# Nanobody substitutions against a Verrucomicrobiae four-helix bundle protein

The target was a four-helix bundle protein from Verrucomicrobiae.

Target sequence: MEEREPTYDLEERTFQFALAVRLCISKFQWTKTQWSDCDQLLRSSGSVAANYIEANNAVSKPDFLFRIRIAKKEASESKLWLRLLGETSENESTQAALSVLFKESDELTRILATILRNSK

Starting nanobody, numbered sequentially along its chain: QVQLVETGGGLVQTGGSLRLSCKASGRTSSIPSVGWFRQAPGKERDFVAKISWSSGRTTYADSVKGRFTISRDNASNMVYLLMNNLKPEDTAVYYCAALTLDRISPGEYGIDEYWGQGTQVTVSS

Predicted starting complex, target first:
């Protein structure tokens, strides 16, 4: 039976996700119809990291899970904006970068869901 | 495994002071924060204070702000609760608590809750 492994790296991982989103948005050109989606993605991706930091400050299970639930919601919302930006972009380099971010947001959503499922 | 052990409880008169200690041992590098809770007879366990292990950021329940101080010593894995101007309403068993977030298997995580055995604080009139 494998021993449980500490996950203090999730704080860094969620920060790196939010950072990677910001670098992607600043690197590429966006059409006027994409501007709102970029703004929403900036907000949602940052909120994943911010809520995970708050979860790390929790000392009770209900408080922790409340923050994880929010972080999961924001990670799931980030998937939406990333998909919309990908479907509306024609540049292959842009599409590839968005696909990498989409995969990470999807994985974060699933990880956060396991925390909620396994922590009852 | 994480183990938490409280010490420093006792009997004190109204207006007095006590300092509680919480010794963390085991896999303490996986603890992001430590908190104090208290439970009076017949009541639910109430939050008192918490401190971030890494940043030292503190949060207090309104009922203890200005009277209680939480602090940490990372070198010794100790968390302290200095309780000043104690009132009979502070009479309770005091517990320290922590959470760990662990990987159960690839891509699957869960939290574990750890509590000490508690230390009795009795404030006499």

All structures and outcomes were computed, and none was measured by experiment.

## Leucine 101 to serine

Changing the binder's leucine 101 to serine left its predicted hold far looser than that of the baseline, the best design so far. In CDR3, Leu101 had packed against target Thr7, Tyr52 and Ile115, with a backbone hydrogen bond to Thr7. The candidate could not be placed reliably, perhaps because small, polar serine cannot cover that largely nonpolar patch.

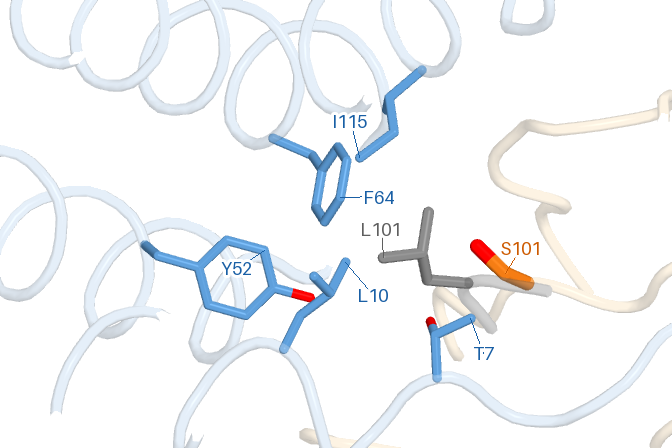
Leucine 101 to serine, overlaid on the earlier pose near target Thr7, Tyr52 and Ile115, with the old side chain gray, the new one orange and target residues blue. Each close-up shows one of several predicted models, with close polar atoms joined by dashes; a bond that most other predictions lack is treated as absent in the text.

## Lysine 50 to threonine and isoleucine 111 to glutamate

Modeling suggested that this candidate lost much of its affinity. Lys50 in CDR2 had made a salt bridge to target Asp63 and a hydrogen bond to the Asn57 backbone, while the binder's Ile111 in CDR3 had rested against target Lys61, Phe64 and Ser119. No dependable binding position emerged. Removing the lysine's charge or placing an acid beside Phe64 could each have been responsible.

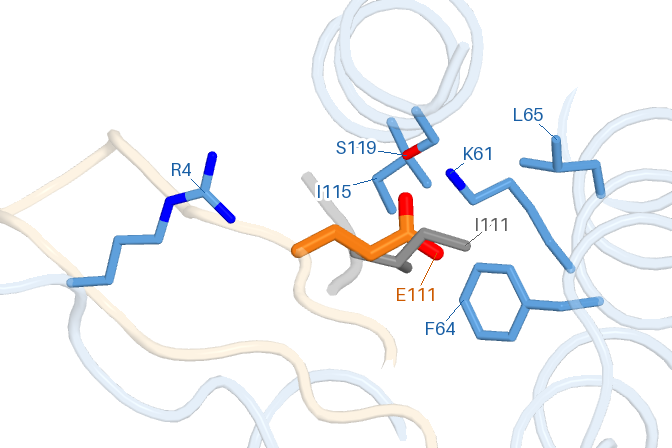
Isoleucine 111 to glutamate, overlaid on the earlier pose near target Lys61, Phe64 and Leu65.

## Serine 29 to proline and glycine 110 to arginine

Predicted affinity increased greatly with these substitutions, and both entered the baseline. In CDR1, Ser29 had lacked a steady contact, and proline only grazed target Arg4. In CDR3, arginine packed against target Asn118 and Ser119, which glycine had merely brushed.

The binder also shifted. Its Pro32 reached target Phe64, Ser54 hydrogen-bonded to Glu11 and Arg57 met Asn57, while Ser33 lost its contacts with Asn56 and Asn57 and framework Phe37 left Val59. Added packing and stiffer loops may both have helped, but neither substitution was tested alone.

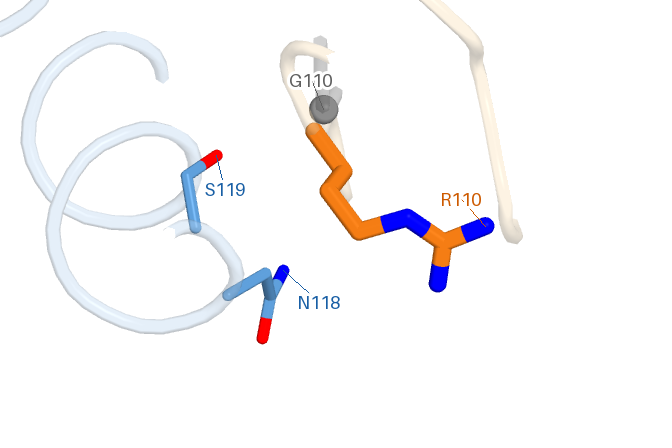
Glycine 110 to arginine, beside target Asn118 and Ser119.

## Serine 30 to glutamate and isoleucine 111 to tyrosine

This candidate's modeled affinity was diminished, so the baseline stood. In CDR1, Ser30 had skimmed target Tyr8; glutamate packed against Pro6 and Tyr8 but lay near the like charge of Asp9. Tyrosine kept isoleucine's contacts with target Lys61, Phe64 and Ser119 but lost Leu65. The binder's Pro32 also left Phe64, and its Ser54 left Glu11. Charge repulsion and a poorly fitting ring were both plausible costs.

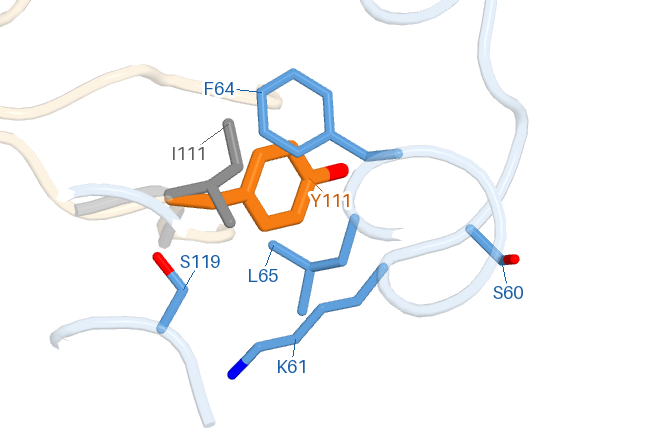
Isoleucine 111 to tyrosine, near target Lys61, Phe64, Leu65 and Ser119.

## Serine 55 to histidine, arginine 103 to leucine and glutamate 108 to glutamine

When these were introduced, the predicted complex was much weaker. Ser55 in CDR2 had only brushed target Asn57, and Arg103 in CDR3 had lain against Tyr8. Glu108, also in CDR3, had packed against target Thr114, hydrogen-bonded to Asn118 and formed a salt bridge with Arg117. Neutral glutamine cannot make that bridge, a possible cause, though the candidate's placement was too uncertain to tell.

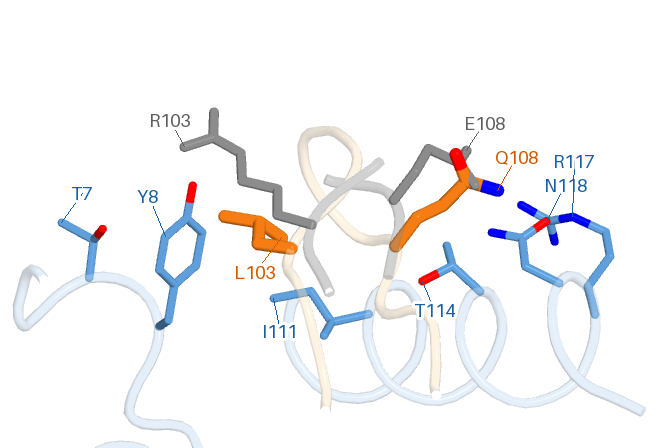
Glutamate 108 to glutamine and arginine 103 to leucine, overlaid on the earlier pose near target Tyr8, Thr114, Arg117 and Asn118.

## Serine 52 to isoleucine, serine 55 to arginine and glutamate 108 to methionine

This combination was strongly unfavorable for predicted binding. Ser52 in CDR2 had hydrogen-bonded to target Asn57, which an isoleucine side chain cannot do. Methionine removed the charge facing target Arg117, and arginine added bulk at the lightly engaged position 55. With no trustworthy model of the complex, their effects could not be separated.

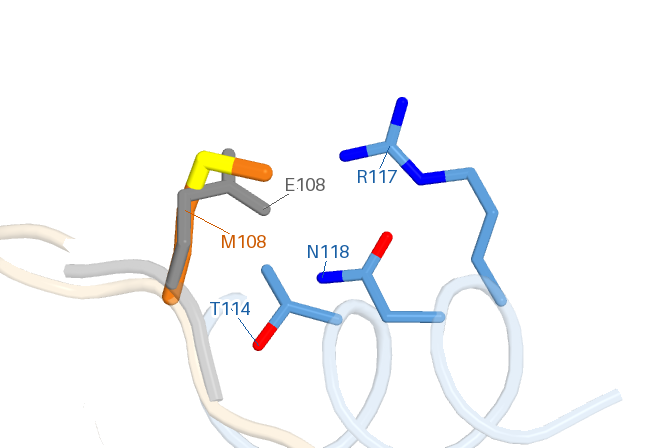
Glutamate 108 to methionine, near target Thr114, Arg117 and Asn118.

## Leucine 101 to arginine and isoleucine 104 to lysine

These substitutions left the modeled hold far looser. Leu101 had packed against target Leu10 and Ile115, whereas arginine, in a shifted binder, hydrogen-bonded to the backbone of Ala55 and Asn56 and lay against Phe64. Position 104 in CDR3 gave up packing against target Asn118 for a glancing contact with Pro6. The new contacts, including a salt bridge from binder Lys50 to target Glu54, apparently could not replace the lost packing.

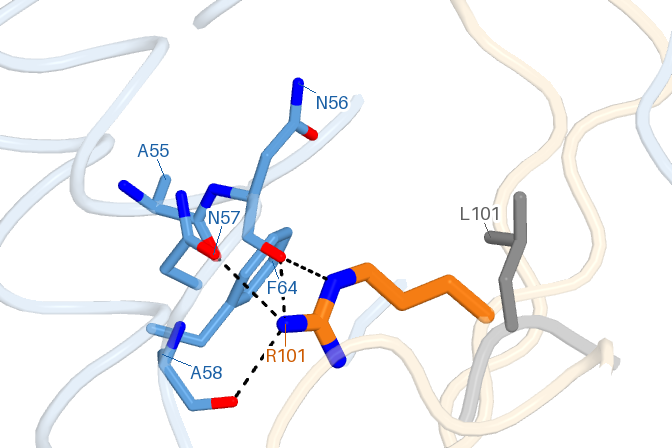
Leucine 101 to arginine, with the old binder overlaid on the new pose near target Ala55, Asn56 and Phe64.

## Tyrosine 109 to serine

Modeling suggested that the binder lost affinity on changing tyrosine 109 to serine. This CDR3 residue had packed against target Ile111 and Ile115 and hydrogen-bonded through its backbone to Thr114 and Asn118. Serine kept only the Asn118 bond. Although binder Glu113 gained a bond to the target's Lys61 backbone, the ring's cover of the nonpolar helix surface probably mattered more.

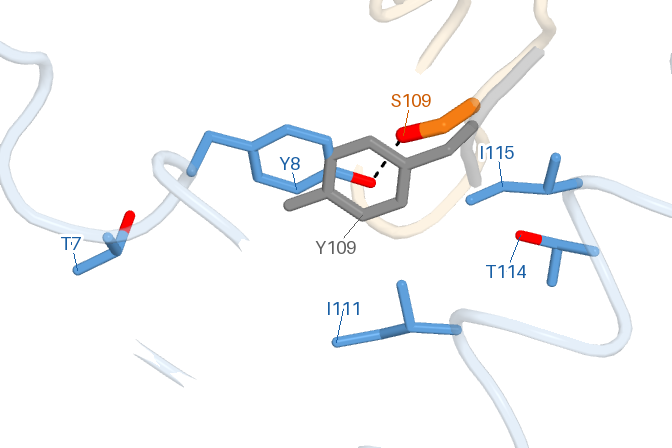
Tyrosine 109 to serine, near target Ile111, Thr114 and Ile115.

## Glycine 26 to leucine and tyrosine 109 to glutamine

Computed affinity decreased sharply, and no reliable complex emerged. Gly26 in CDR1 had made no lasting target contact, though replacing it could have altered the loop. Glutamine took away the ring covering target Ile111 and Ile115, a likely contributor given the result with serine.

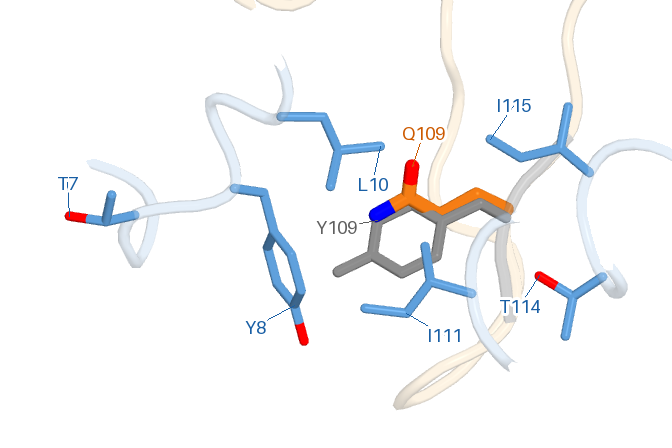
Tyrosine 109 to glutamine, near target Leu10, Ile111 and Ile115.

## Serine 52 to tyrosine

With serine 52 changed to tyrosine, predicted affinity fell far below the baseline. Serine had hydrogen-bonded to target Asn57, and the candidate could not be positioned with any certainty. A broad, rigid ring may have been hard to accommodate there.

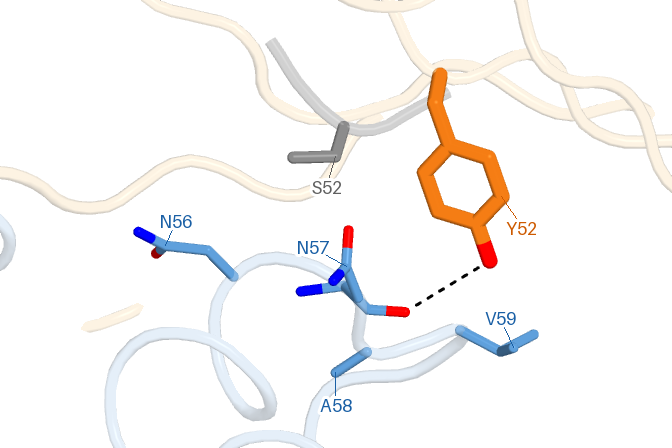
Serine 52 to tyrosine, near target Asn56, Asn57 and Val59.

## Proline 32 to asparagine, serine 52 to arginine and isoleucine 111 to leucine

When these were introduced, the modeled complex was tighter, and all three were carried forward. In CDR1, asparagine exchanged proline's packing against target Asn56 and Phe64 for a hydrogen bond to Asn56. Arg52 gave up serine's bond to target Asn57, instead packing against Asn56 and forming a salt bridge with Glu11, which binder Ser54 released. Binder Arg57 lost its bridge to target Glu54.

Leucine preserved isoleucine's packing against target Lys61, Phe64 and Leu65 and added a backbone hydrogen bond to Lys61. Flexible arginine may have suited this polar surface better than tyrosine, but the gain belonged to the combination.

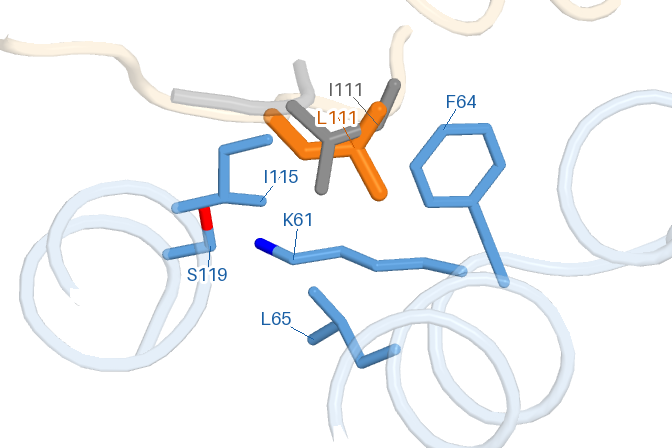
Isoleucine 111 to leucine, near target Lys61, Phe64, Leu65 and Ser119.

## Arginine 103 to glutamate

Changing arginine 103 to glutamate was favorable for predicted binding, and this candidate became the baseline. Arginine had only skimmed target Glu5 and Tyr8, and glutamate made no persistent contact. The contacts therefore did not explain the gain.

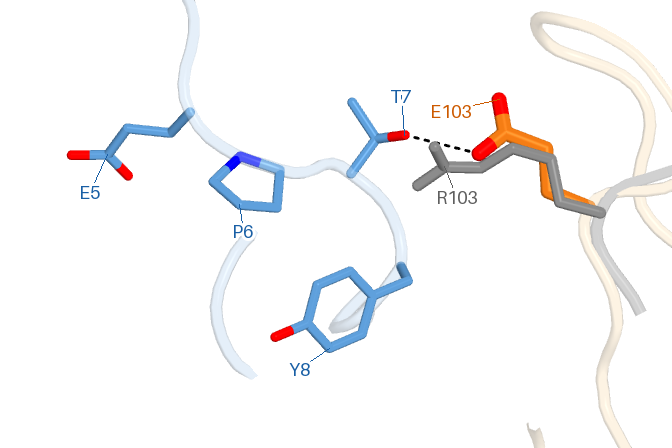
Arginine 103 to glutamate, near target Glu5 and Tyr8.

## Asparagine 32 to isoleucine, leucine 99 to phenylalanine and leucine 101 to tyrosine

These substitutions left the predicted hold much looser, with no credible placement. Isoleucine removed the amide of Asn32, which had hydrogen-bonded to target Asn56. In CDR3, Leu99 had packed against target Lys61 and Leu101 against Ile115, and larger rings may have crowded those sites.

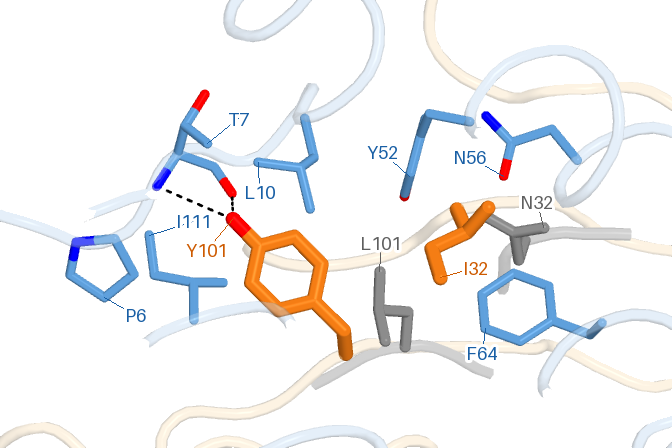
Leucine 101 to tyrosine and asparagine 32 to isoleucine, near target Leu10, Tyr52, Asn56 and Phe64.

## Arginine 57 to glycine, isoleucine 104 to leucine and glutamate 108 to aspartate

Modeling suggested a large loss of affinity for this candidate. In CDR2, glycine lost arginine's faint contacts with target Glu11 and Asn57. Leu104 only grazed target Asn118, where isoleucine had packed. Asp108 kept the contacts with target Thr114 and Asn118 but lost the Arg117 salt bridge, probably because it was too short. Any of these losses could have contributed.

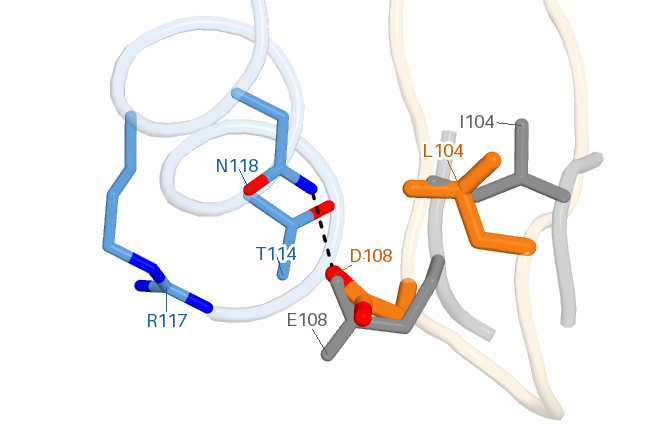
Glutamate 108 to aspartate and isoleucine 104 to leucine, near target Thr114, Arg117 and Asn118.

## Arginine 52 to aspartate, tyrosine 109 to phenylalanine and leucine 111 to methionine

Expected affinity decreased steeply. Asp52 lost the salt bridge to target Glu11 and made only marginal contact with Asn56. Phe109 kept most of tyrosine's contacts, trading target Leu10 for Tyr8, and Met111 kept leucine's. Binder Lys50 also lost a bond to the target's Ala58 backbone, and Leu99 left Lys61. The charge reversal was the likeliest cause, though it was not isolated.

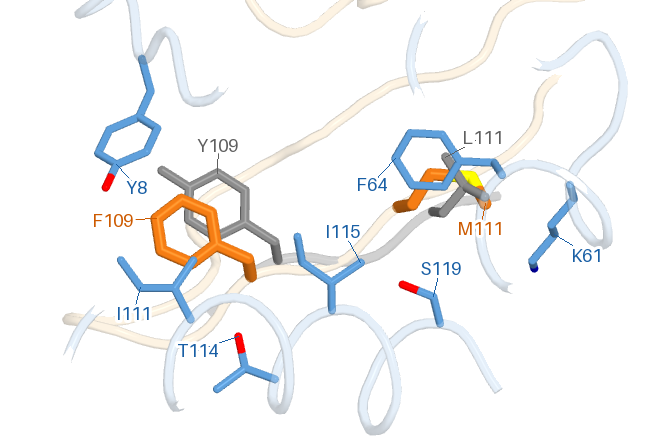
Tyrosine 109 to phenylalanine and leucine 111 to methionine, near target Tyr8, Phe64, Ile111 and Ile115.

## Serine 54 to lysine

With serine 54 changed to lysine, predicted affinity was roughly retained, and the baseline was kept. This CDR2 serine no longer had a steady partner, and lysine only brushed target Tyr8 and Asp9. Its charge formed no salt bridge, consistent with a peripheral position.

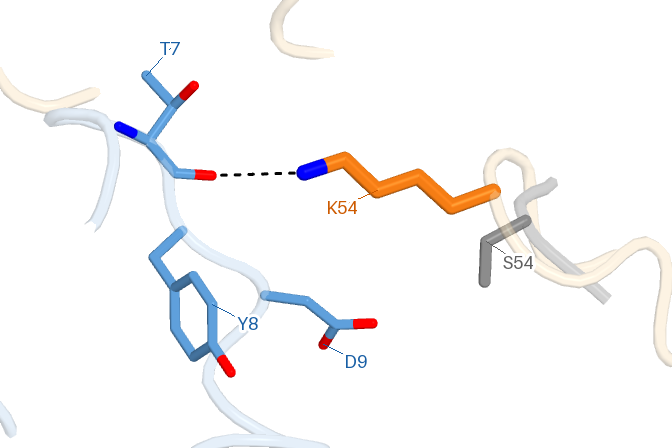
Serine 54 to lysine, near target Tyr8 and Asp9.

## Leucine 101 to isoleucine

When leucine 101 was changed to isoleucine, the modeled complex was weaker. Both residues packed against target Ile115, so the contacts did not account for the difference. Branching closer to the backbone may have fitted less well.

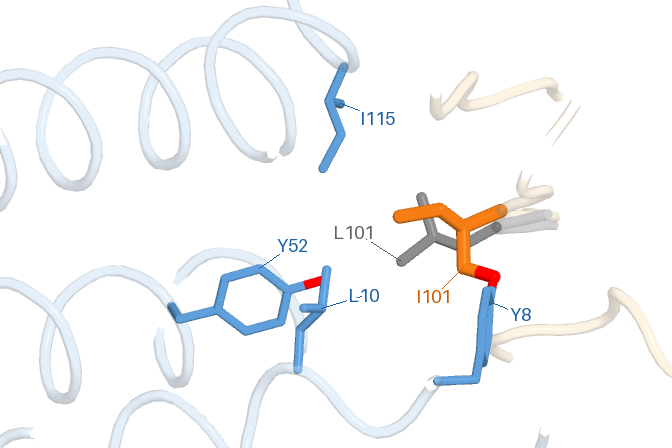
Leucine 101 to isoleucine, near target Leu10, Tyr52 and Ile115.

## The resulting design and what the predictions favored

The best design carried serine 29 to proline, proline 32 to asparagine, serine 52 to arginine, arginine 103 to glutamate, glycine 110 to arginine and isoleucine 111 to leucine. It was predicted to bind far better than the starting nanobody, with a confidently modeled interface.

Final sequence: QVQLVETGGGLVQTGGSLRLSCKASGRTPSINSVGWFRQAPGKERDFVAKIRWSSGRTTYADSVKGRFTISRDNASNMVYLLMNNLKPEDTAVYYCAALTLDEISPGEYRLDEYWGQGTQVTVSS

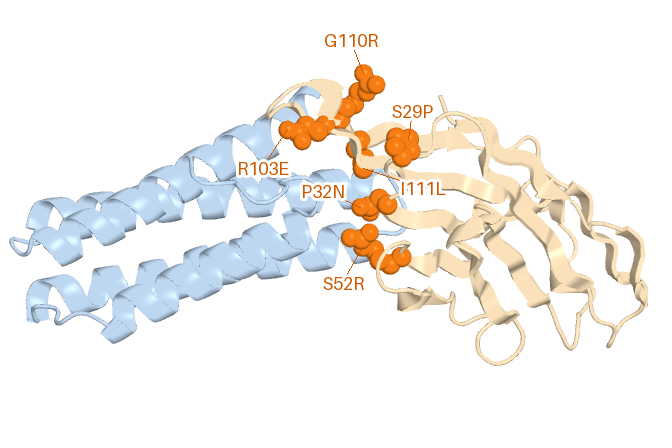
The final complex, with the target pale blue, the binder pale orange and the side chains that differ from the start as orange spheres.

CDR3 carried most of the interface. The predictions favored leucine at binder position 101 against target Ile115, a ring at 109, preferably tyrosine, over Leu10, Ile111 and Ile115, and an aliphatic residue at 111 against Lys61, Phe64 and Leu65. Binder Ile104 and Arg110 packed against target Asn118, Leu99 against Lys61, and framework Phe37 and Phe47 against Val59.

Around that packing, the favored designs placed binder Glu108 opposite target Arg117, Arg52 opposite Glu11, and Asn32 and Lys50 where they could hydrogen-bond near Asn56. Support for these came from contacts and combined substitutions, so it was less direct. Glutamate was preferred to arginine at binder position 103 for no evident reason, while position 54 tolerated lysine.

The predictions argued most directly against serine at binder positions 101 or 109, isoleucine at 101 and tyrosine at 52. More tentatively, they advised against an acid at 52 or 111, and against shortening or neutralizing Glu108.